A tyrosine on a helix stands out in this site on ribosome hibernation promoting factor from Gammaproteobacteria, an aromatic ring amid many charged and polar side chains. The binder is an antibody Fv. Every structure and outcome here is computed, and none has been measured.

Target: MQLALSGHHVDITDSLREYTTTKFNKIKRHFDKVIDVHVILSVEKLEQKAEATIQLNGTRIFAEDTQENMYAAIDTLVDKLDRQVVKHKEKTSSHR

Starting design: VH: DVQLQESGPSLVKPSQTLSLTCSVTGDSIADDMWSWIRKFPGNRLEYMGFVIIGDVTHYNPSLKSRISITRDTSKNQYYLDLNSVTTEDTATYYCANDNEGYWGQGTLVTVSA VL: DIVLTQSPATLSVTPGNSVSLSCRASQSISTQLHWYQQKSHESPRLLIKYATQLESGIPSRFSGSGSGTDFTLSINSVETEDFGMYFCQQTYTPTFTFGGGTKLEIK

Structure prediction before any mutation:
């Protein structure tokens, strides 16, 4: 799994980068066929936004989440994407 | 399947350092989030802190001057050091994987003269 | 720190009856609330993650609800194996915190 992380109007500190990477590794453990992950962290007005696109074999999934702090936004984003990845995994297993 | 096992002394004297090891089997610790949590007499749980990729840590502010969490990925172990203990540090200590919600069995550490 | 207040502290129930356990946060934590069970001499076991999501391998008689500040763990038709301690945990912001627990015991 390759993860690209960028920030819009927010500095990506080492702590924030490593926290994001560690949380997204949960998805790799649940579905090892994830190819690429692109994560964008941004501050919009008074809110902390996390969004990501995951490249799977033959498809892409997307989620976003906005919270009052970035750690919560990242955690919720990862949960949303993990659930979508699991659904994708179940569909591809069923058609085999 | 990931399994966690705490090890270390069951008795520590006041003012000494409490040192515990969490041994992890079933997966590498290198890419995940690993924590220490303790349960006091009376069933109160306290999150002590975590360590993640790059040896980045977060410590509970109530413990920040006394706590250190480190890891050795070559041994697949991570560690707790708690300095200058008092009887208030008597608790059952757990290591845990935060992403999956798995905990070790816990080890009781008594701080007593 | 975010304080989680669990109530009641002790809940006595006859097996077969249903119960609800409360967890209240001192500020909004969105859905970042998880429920653990701990039986005597065992490690905590994750039951519910993100307020409502049943963990794999957990019986369907367990369910979670709530968001923001008020959260509930429900056990439909309590079984004898369900007696023990129940804790809620928030992961909205480090430092993560736990509630004081609810002891579920036989009436």
């Amino acid at each position: 799994m390759q993860l690209a992380l960028s920030g819009h109007h927010v500095d990506i500190t080492d702590s924030l980068r490593e926290y994001t990477t560690t949380k997204f590794n949960k998805i790799k453990r649940h579905f090892d066929k994830v190819i690429d992950v692109h994560v964008i962290l941004s501050v919009e007005k008074l809110e902390q936004k996390a969004e990501a696109t995951i490249q799977l074999n033959g498809t892409r999934i997307f989620a976003e989440d906005t919270q009052e702090n970035m750690y919560a936004a990242i955690d919720t984003l990862v949960d949303k994407l993990d659930r979508q990845v699991v659904k994708h995994k179940e569909k591809t297993s069923s058609h085999r | 399947d990931v399994q966690l096992q705490e090890s270390g002394p069951s008795l520590v004297k006041p003012s000494q350092t409490l040192s515990l090891t969490c041994s992890v089997t079933g997966d590498s610790i290198a890419d995940d989030m690993w924590s220490w949590i303790r349960k006091f007499p009376g069933n109160r749980l306290e999150y002590m802190g975590f360590v993640i990729i790059g040896d980045v840590t977060h410590y509970n502010p109530s413990l920040k001057s006394r706590i250190s969490i480190t890891r050795d990925t070559s041994k697949n172990q991570y560690y707790l050091d708690l300095n200058s203990v008092t009887t208030e540090d008597t608790a059952t200590y757990y290591c845990a994987n935060d992403n999956e919600g798995y905990w070790g069995q816990g080890t009781l550490v008594t701080v007593s003269a | 720190d975010i304080v989680l207040t669990q109530s009641p502290a002790t809940l006595s129930v006859t097996p077969g009856n249903s119960v609800s356990l409360s967890c209240r946060a001192s500020q909004s934590i969105s859905t970042q609330l998880h429920w653990y069970q701990q039986k005597s001499h065992e490690s905590p076991r994750l039951l519910i993650k993100y307020a409502t999501q049943l963990e794999s391998g957990i019986p369907s008689r367990f369910s979670g609800s709530g968001s923001g500040t008020d959260f509930t763990l429900s056990i439909n038709s309590v079984e004898t194996e369900d007696f023990g301690m129940y804790f809620c945990q928030q992961t909205y912001t480090p430092t993560f915190t736990f509630g004081g627990g609810t002891k579920l015991e036989i009436k």

Binder residues carry H: for heavy or L: for light, and target residues have no prefix. Numbering is sequential along each chain. The starting design is the initial running best.

The first candidate, L:Tyr50Met + L:Tyr92Arg, is a far poorer predicted binder. The original rings rest against Asp79 (L:Tyr50) and against Asn69 and Ala72 (L:Tyr92). With flexible chains replacing both, no reliable pose emerges, perhaps because their flat packing surfaces are gone.

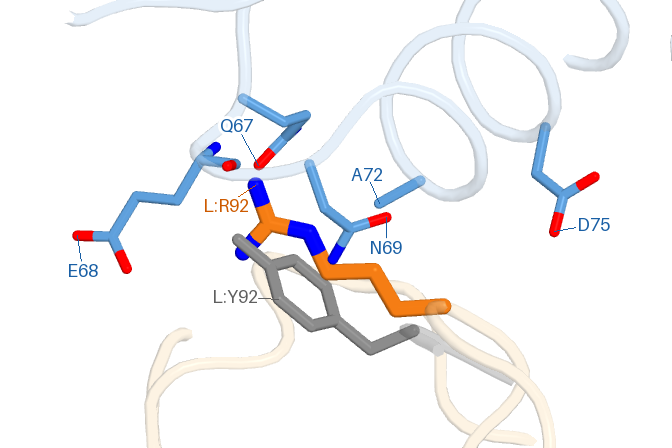
L:Tyr92Arg overlaid on the earlier pose near Asn69 and Ala72, with the old side chain gray, the new one orange and target residues blue. Each close-up shows one of several predicted models, with close polar atoms joined by dashes; a bond that most other predictions lack is treated as absent in the text.

With H:Phe50Tyr + L:Tyr92Leu, the modelled interface deteriorates sharply. One edit adds a hydroxyl to a ring lying against Tyr19, and the other removes the ring over Asn69 and Ala72. The Fv cannot be placed with confidence, and either edit could be responsible.

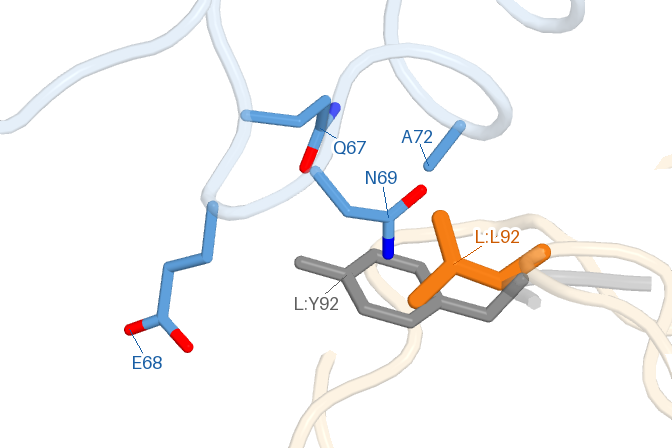
L:Tyr92Leu overlaid on the earlier pose beside Gln67, Glu68, Asn69 and Ala72.

H:Ile52Leu + L:Ser30Thr is expected to reduce affinity greatly. H:Ile52 in CDR-H2 nestles against Glu18, Tyr19 and Thr22, while L:Ser30 hydrogen-bonds to Gln67. Both edits are chemically mild, yet the pose becomes uncertain, suggesting that exact shape matters at one position or both.

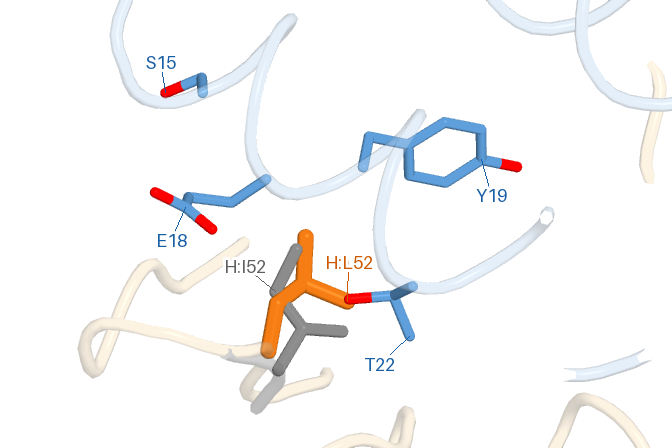
H:Ile52Leu beside Glu18, Tyr19 and Thr22.

H:Ile53Leu + H:Gly101Lys gives a better predicted binder. Leucine keeps isoleucine's contacts with Glu18 and Thr21 but loses Thr22, and the lysine in CDR-H3, like the glycine, makes no consistent target contact. Elsewhere, L:Lys49 no longer sits near the like-charged Lys26. That relief may help, though the edited residues' own contacts do not explain the gain. Both edits enter the running best.

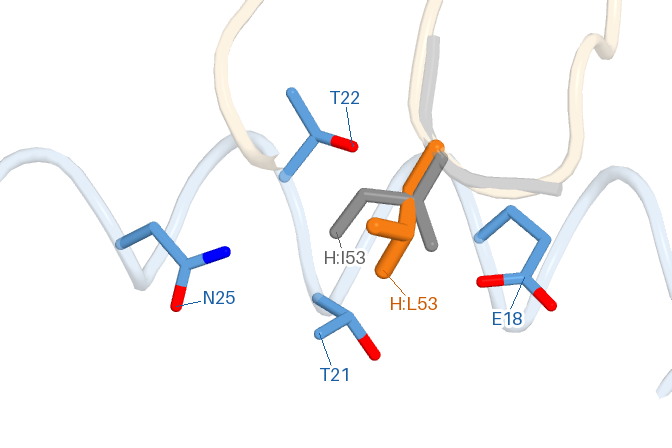
H:Ile53Leu beside Glu18, Thr21 and Thr22.

Next, H:Asp31Ser + L:Tyr92Ile makes the modelled interface much worse. In the running best, H:Asp31 forms a salt bridge with Arg29 and a backbone hydrogen bond to Asn25. L:Tyr92 lies across Gln67, Asn69 and Ala72 and hydrogen-bonds to the Glu68 backbone. Serine lacks the charge and isoleucine the reach, which may be why no dependable pose remains.

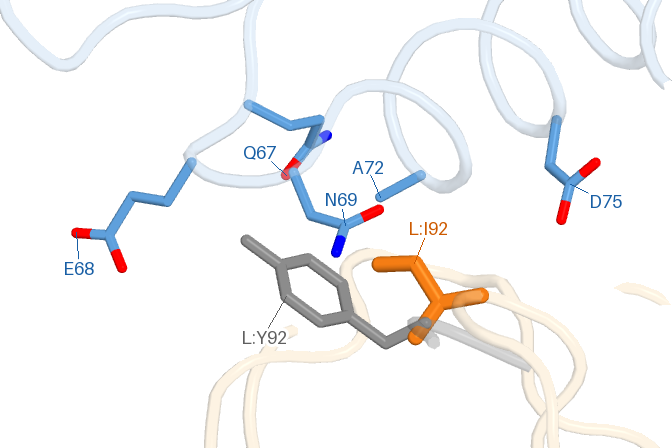
L:Tyr92Ile beside Gln67, Glu68, Asn69 and Ala72.

For L:Tyr92Phe + L:Phe96Tyr, predicted affinity drops steeply. Phenylalanine still covers Asn69 and Ala72 but loses Gln67 and the bond to Glu68. L:Tyr96 hydrogen-bonds to Tyr19, which the old ring only grazed, while L:Thr91 loses its bond to Asp75. The hydroxyl may be useful at L:92, disruptive at L:96, or both.

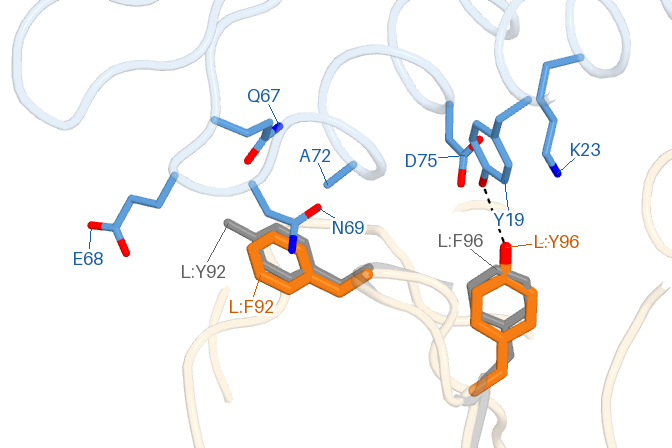
L:Tyr92Phe + L:Phe96Tyr with Tyr19, Glu68, Asn69, Ala72 and Asp75.

The candidate H:Met33Gln + L:Tyr92Gln is a much poorer predicted binder. A polar amide replaces the methionine against Tyr19, and another replaces the ring over Asn69 and Ala72. No convincing pose results, plausibly because glutamine supplies too little nonpolar surface.

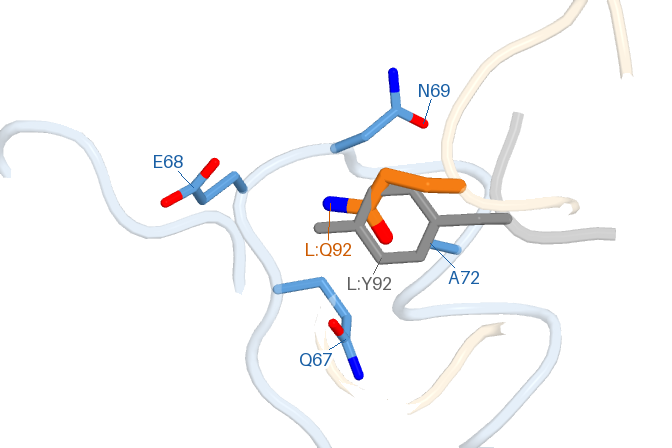
L:Tyr92Gln beside Gln67, Glu68, Asn69 and Ala72.

The modelled interface deteriorates badly under H:Asp32Ser + H:Met33Leu. H:Asp32 in CDR-H1 leans on Arg29 and pairs with its charge, which serine cannot do. Leucine stays hydrophobic but presents a shorter, branched shape to Tyr19. The pose is unresolved, and the two effects cannot be separated.

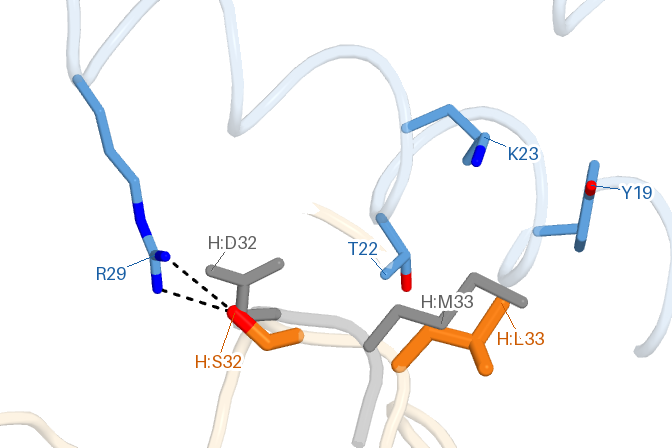
H:Asp32Ser + H:Met33Leu with Tyr19, Thr22, Lys23 and Arg29.

A large loss of affinity is expected from H:Asp32Gly + L:Thr91Gln. Glycine removes the carboxylate facing Arg29, and a longer amide replaces the hydroxyl-bearing threonine bonded to Asp75. Again the placement is uncertain. Both candidates without H:Asp32 fare badly, consistent with a need for its salt bridge, though each carries another edit.

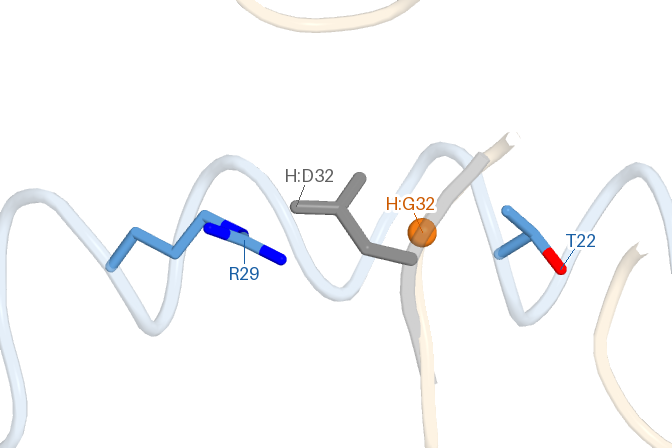
H:Asp32Gly beside Thr22 and Arg29.

H:Met33Ile + L:Tyr50Met yields a far weaker predicted binder, without a trustworthy pose. In the running best, L:Tyr50 lies against Asp75 and Asp79 and hydrogen-bonds to Asp75, a bond methionine cannot replace. Isoleucine, branched near the backbone, may also reach Tyr19 less well than H:Met33.

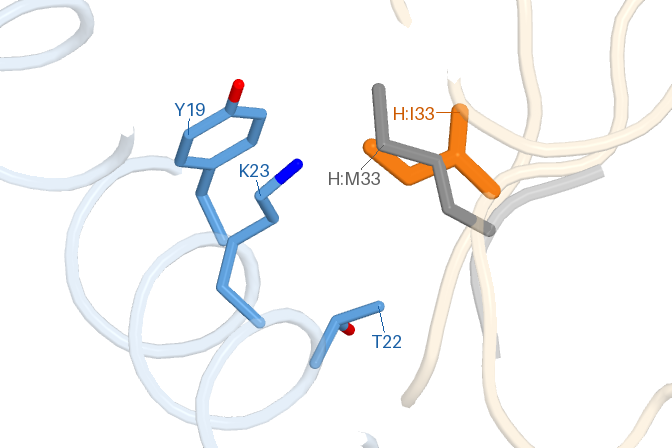
H:Met33Ile beside Tyr19, Thr22 and Lys23.

With L:Tyr50Thr + L:Pro94Val, the modelled interface suffers heavily. Threonine retains a hydroxyl but is probably too short to span Asp75 and Asp79. Valine replaces the proline against Tyr71 and may loosen CDR-L3. No settled pose is available to test either idea.

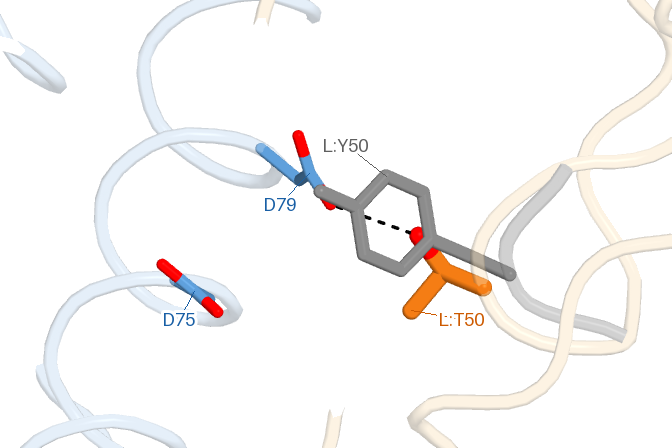
L:Tyr50Thr beside Asp75 and Asp79.

H:Met33Phe + H:Gly54Asn is expected to enhance affinity. Methionine touches only Tyr19, whereas phenylalanine also reaches Thr22 and Lys23. Asparagine contacts and hydrogen-bonds to Glu18, where glycine had no steady partner, although H:Asn99 loses its bond to Lys23. A broad ring may fill this helix face better than methionine, glutamine, leucine or isoleucine, but the asparagine could equally account for the gain. Both edits join the running best.

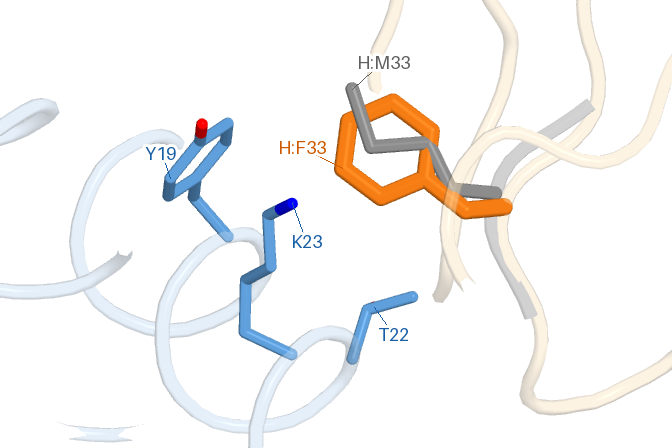
H:Met33Phe beside Tyr19, Thr22 and Lys23.

Under H:Ile52Val + L:Tyr50His, the modelled interface deteriorates. The shorter valine keeps Glu18 and Thr22 but loses Tyr19. Histidine hydrogen-bonds to Asp79 but gives up Asp75. H:Leu53 gains a backbone bond to Thr22, while L:Thr91 loses Asp75 and L:Gln32 loses Ala72. The smaller side chains appear to leave both helices less well covered.

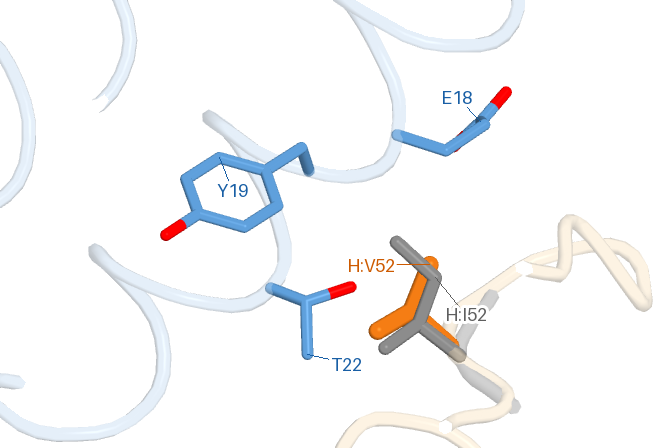
H:Ile52Val beside Glu18, Tyr19 and Thr22.

H:Leu53Tyr + L:Phe96Trp is a far poorer predicted binder. In the running best, H:Leu53 fits against Glu18, Thr21 and Thr22, and L:Phe96 against Tyr19. Both replacements are bulkier, so crowding may explain why no credible pose is found.

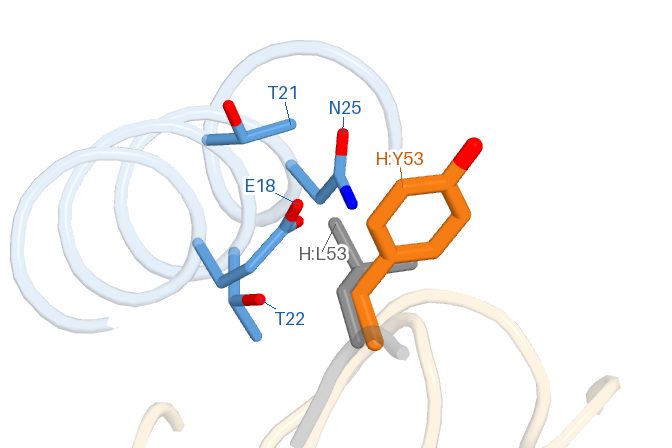
H:Leu53Tyr beside Glu18, Thr21, Thr22 and Asn25.

The modelled interface improves with H:Asn54Gln + L:Gln32Asn. Glutamine stays against Glu18 without the hydrogen bond, and the shorter L:Asn32 keeps its bonds to Asp75 and Thr76 while releasing Ala72. H:Leu53 gains a backbone bond to Thr22, but L:Lys49 is again near Lys26. These mixed changes do not clearly explain the improvement. Both edits are kept.

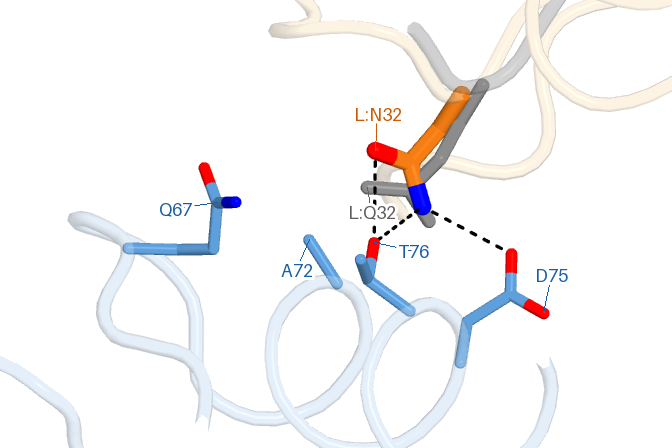
L:Gln32Asn beside Ala72, Asp75 and Thr76.

That candidate is the overall best, a far better predicted binder than the start, with a confidently modelled interface. It carries H:Met33Phe + H:Ile53Leu + H:Gly54Gln + H:Gly101Lys + L:Gln32Asn.

Final design: VH: DVQLQESGPSLVKPSQTLSLTCSVTGDSIADDFWSWIRKFPGNRLEYMGFVILQDVTHYNPSLKSRISITRDTSKNQYYLDLNSVTTEDTATYYCANDNEKYWGQGTLVTVSA VL: DIVLTQSPATLSVTPGNSVSLSCRASQSISTNLHWYQQKSHESPRLLIKYATQLESGIPSRFSGSGSGTDFTLSINSVETEDFGMYFCQQTYTPTFTFGGGTKLEIK

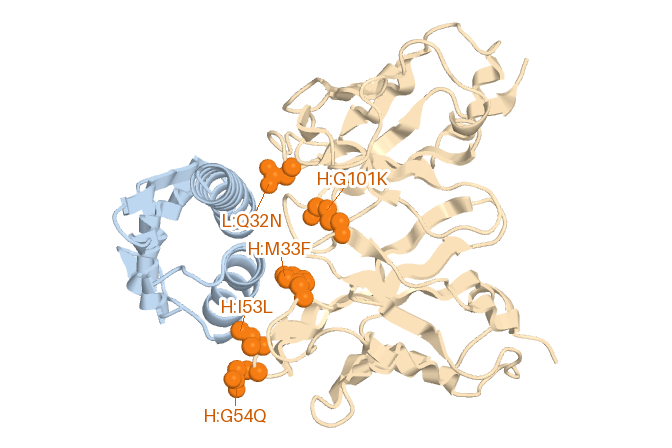
The whole final complex, with the target pale blue, the binder pale orange and side chains that differ from the start as orange spheres.

The predictions favor a close-fitting hydrophobic cover around Tyr19 and Thr22, built from H:Phe33, H:Phe50, H:Ile52, H:Leu53 and L:Phe96, with an amide at H:54 against Glu18. They favor acidic side chains at Arg29, supplied by H:Asp32 and H:Asp27. Across the site, they favor hydrogen-bond donors for Asp75, Thr76 and Asp79, namely L:Asn32, L:Tyr50, L:Gln53 and L:Thr91, together with L:Tyr92 over Asn69 and Ala72 and L:Pro94 against Tyr71.

Since every edit comes paired, individual preferences remain inferences. The predictions argue against replacing L:Tyr50 or L:Tyr92, removing the CDR-H1 aspartates, reshaping H:Ile52, or adding bulk at H:53 or L:96.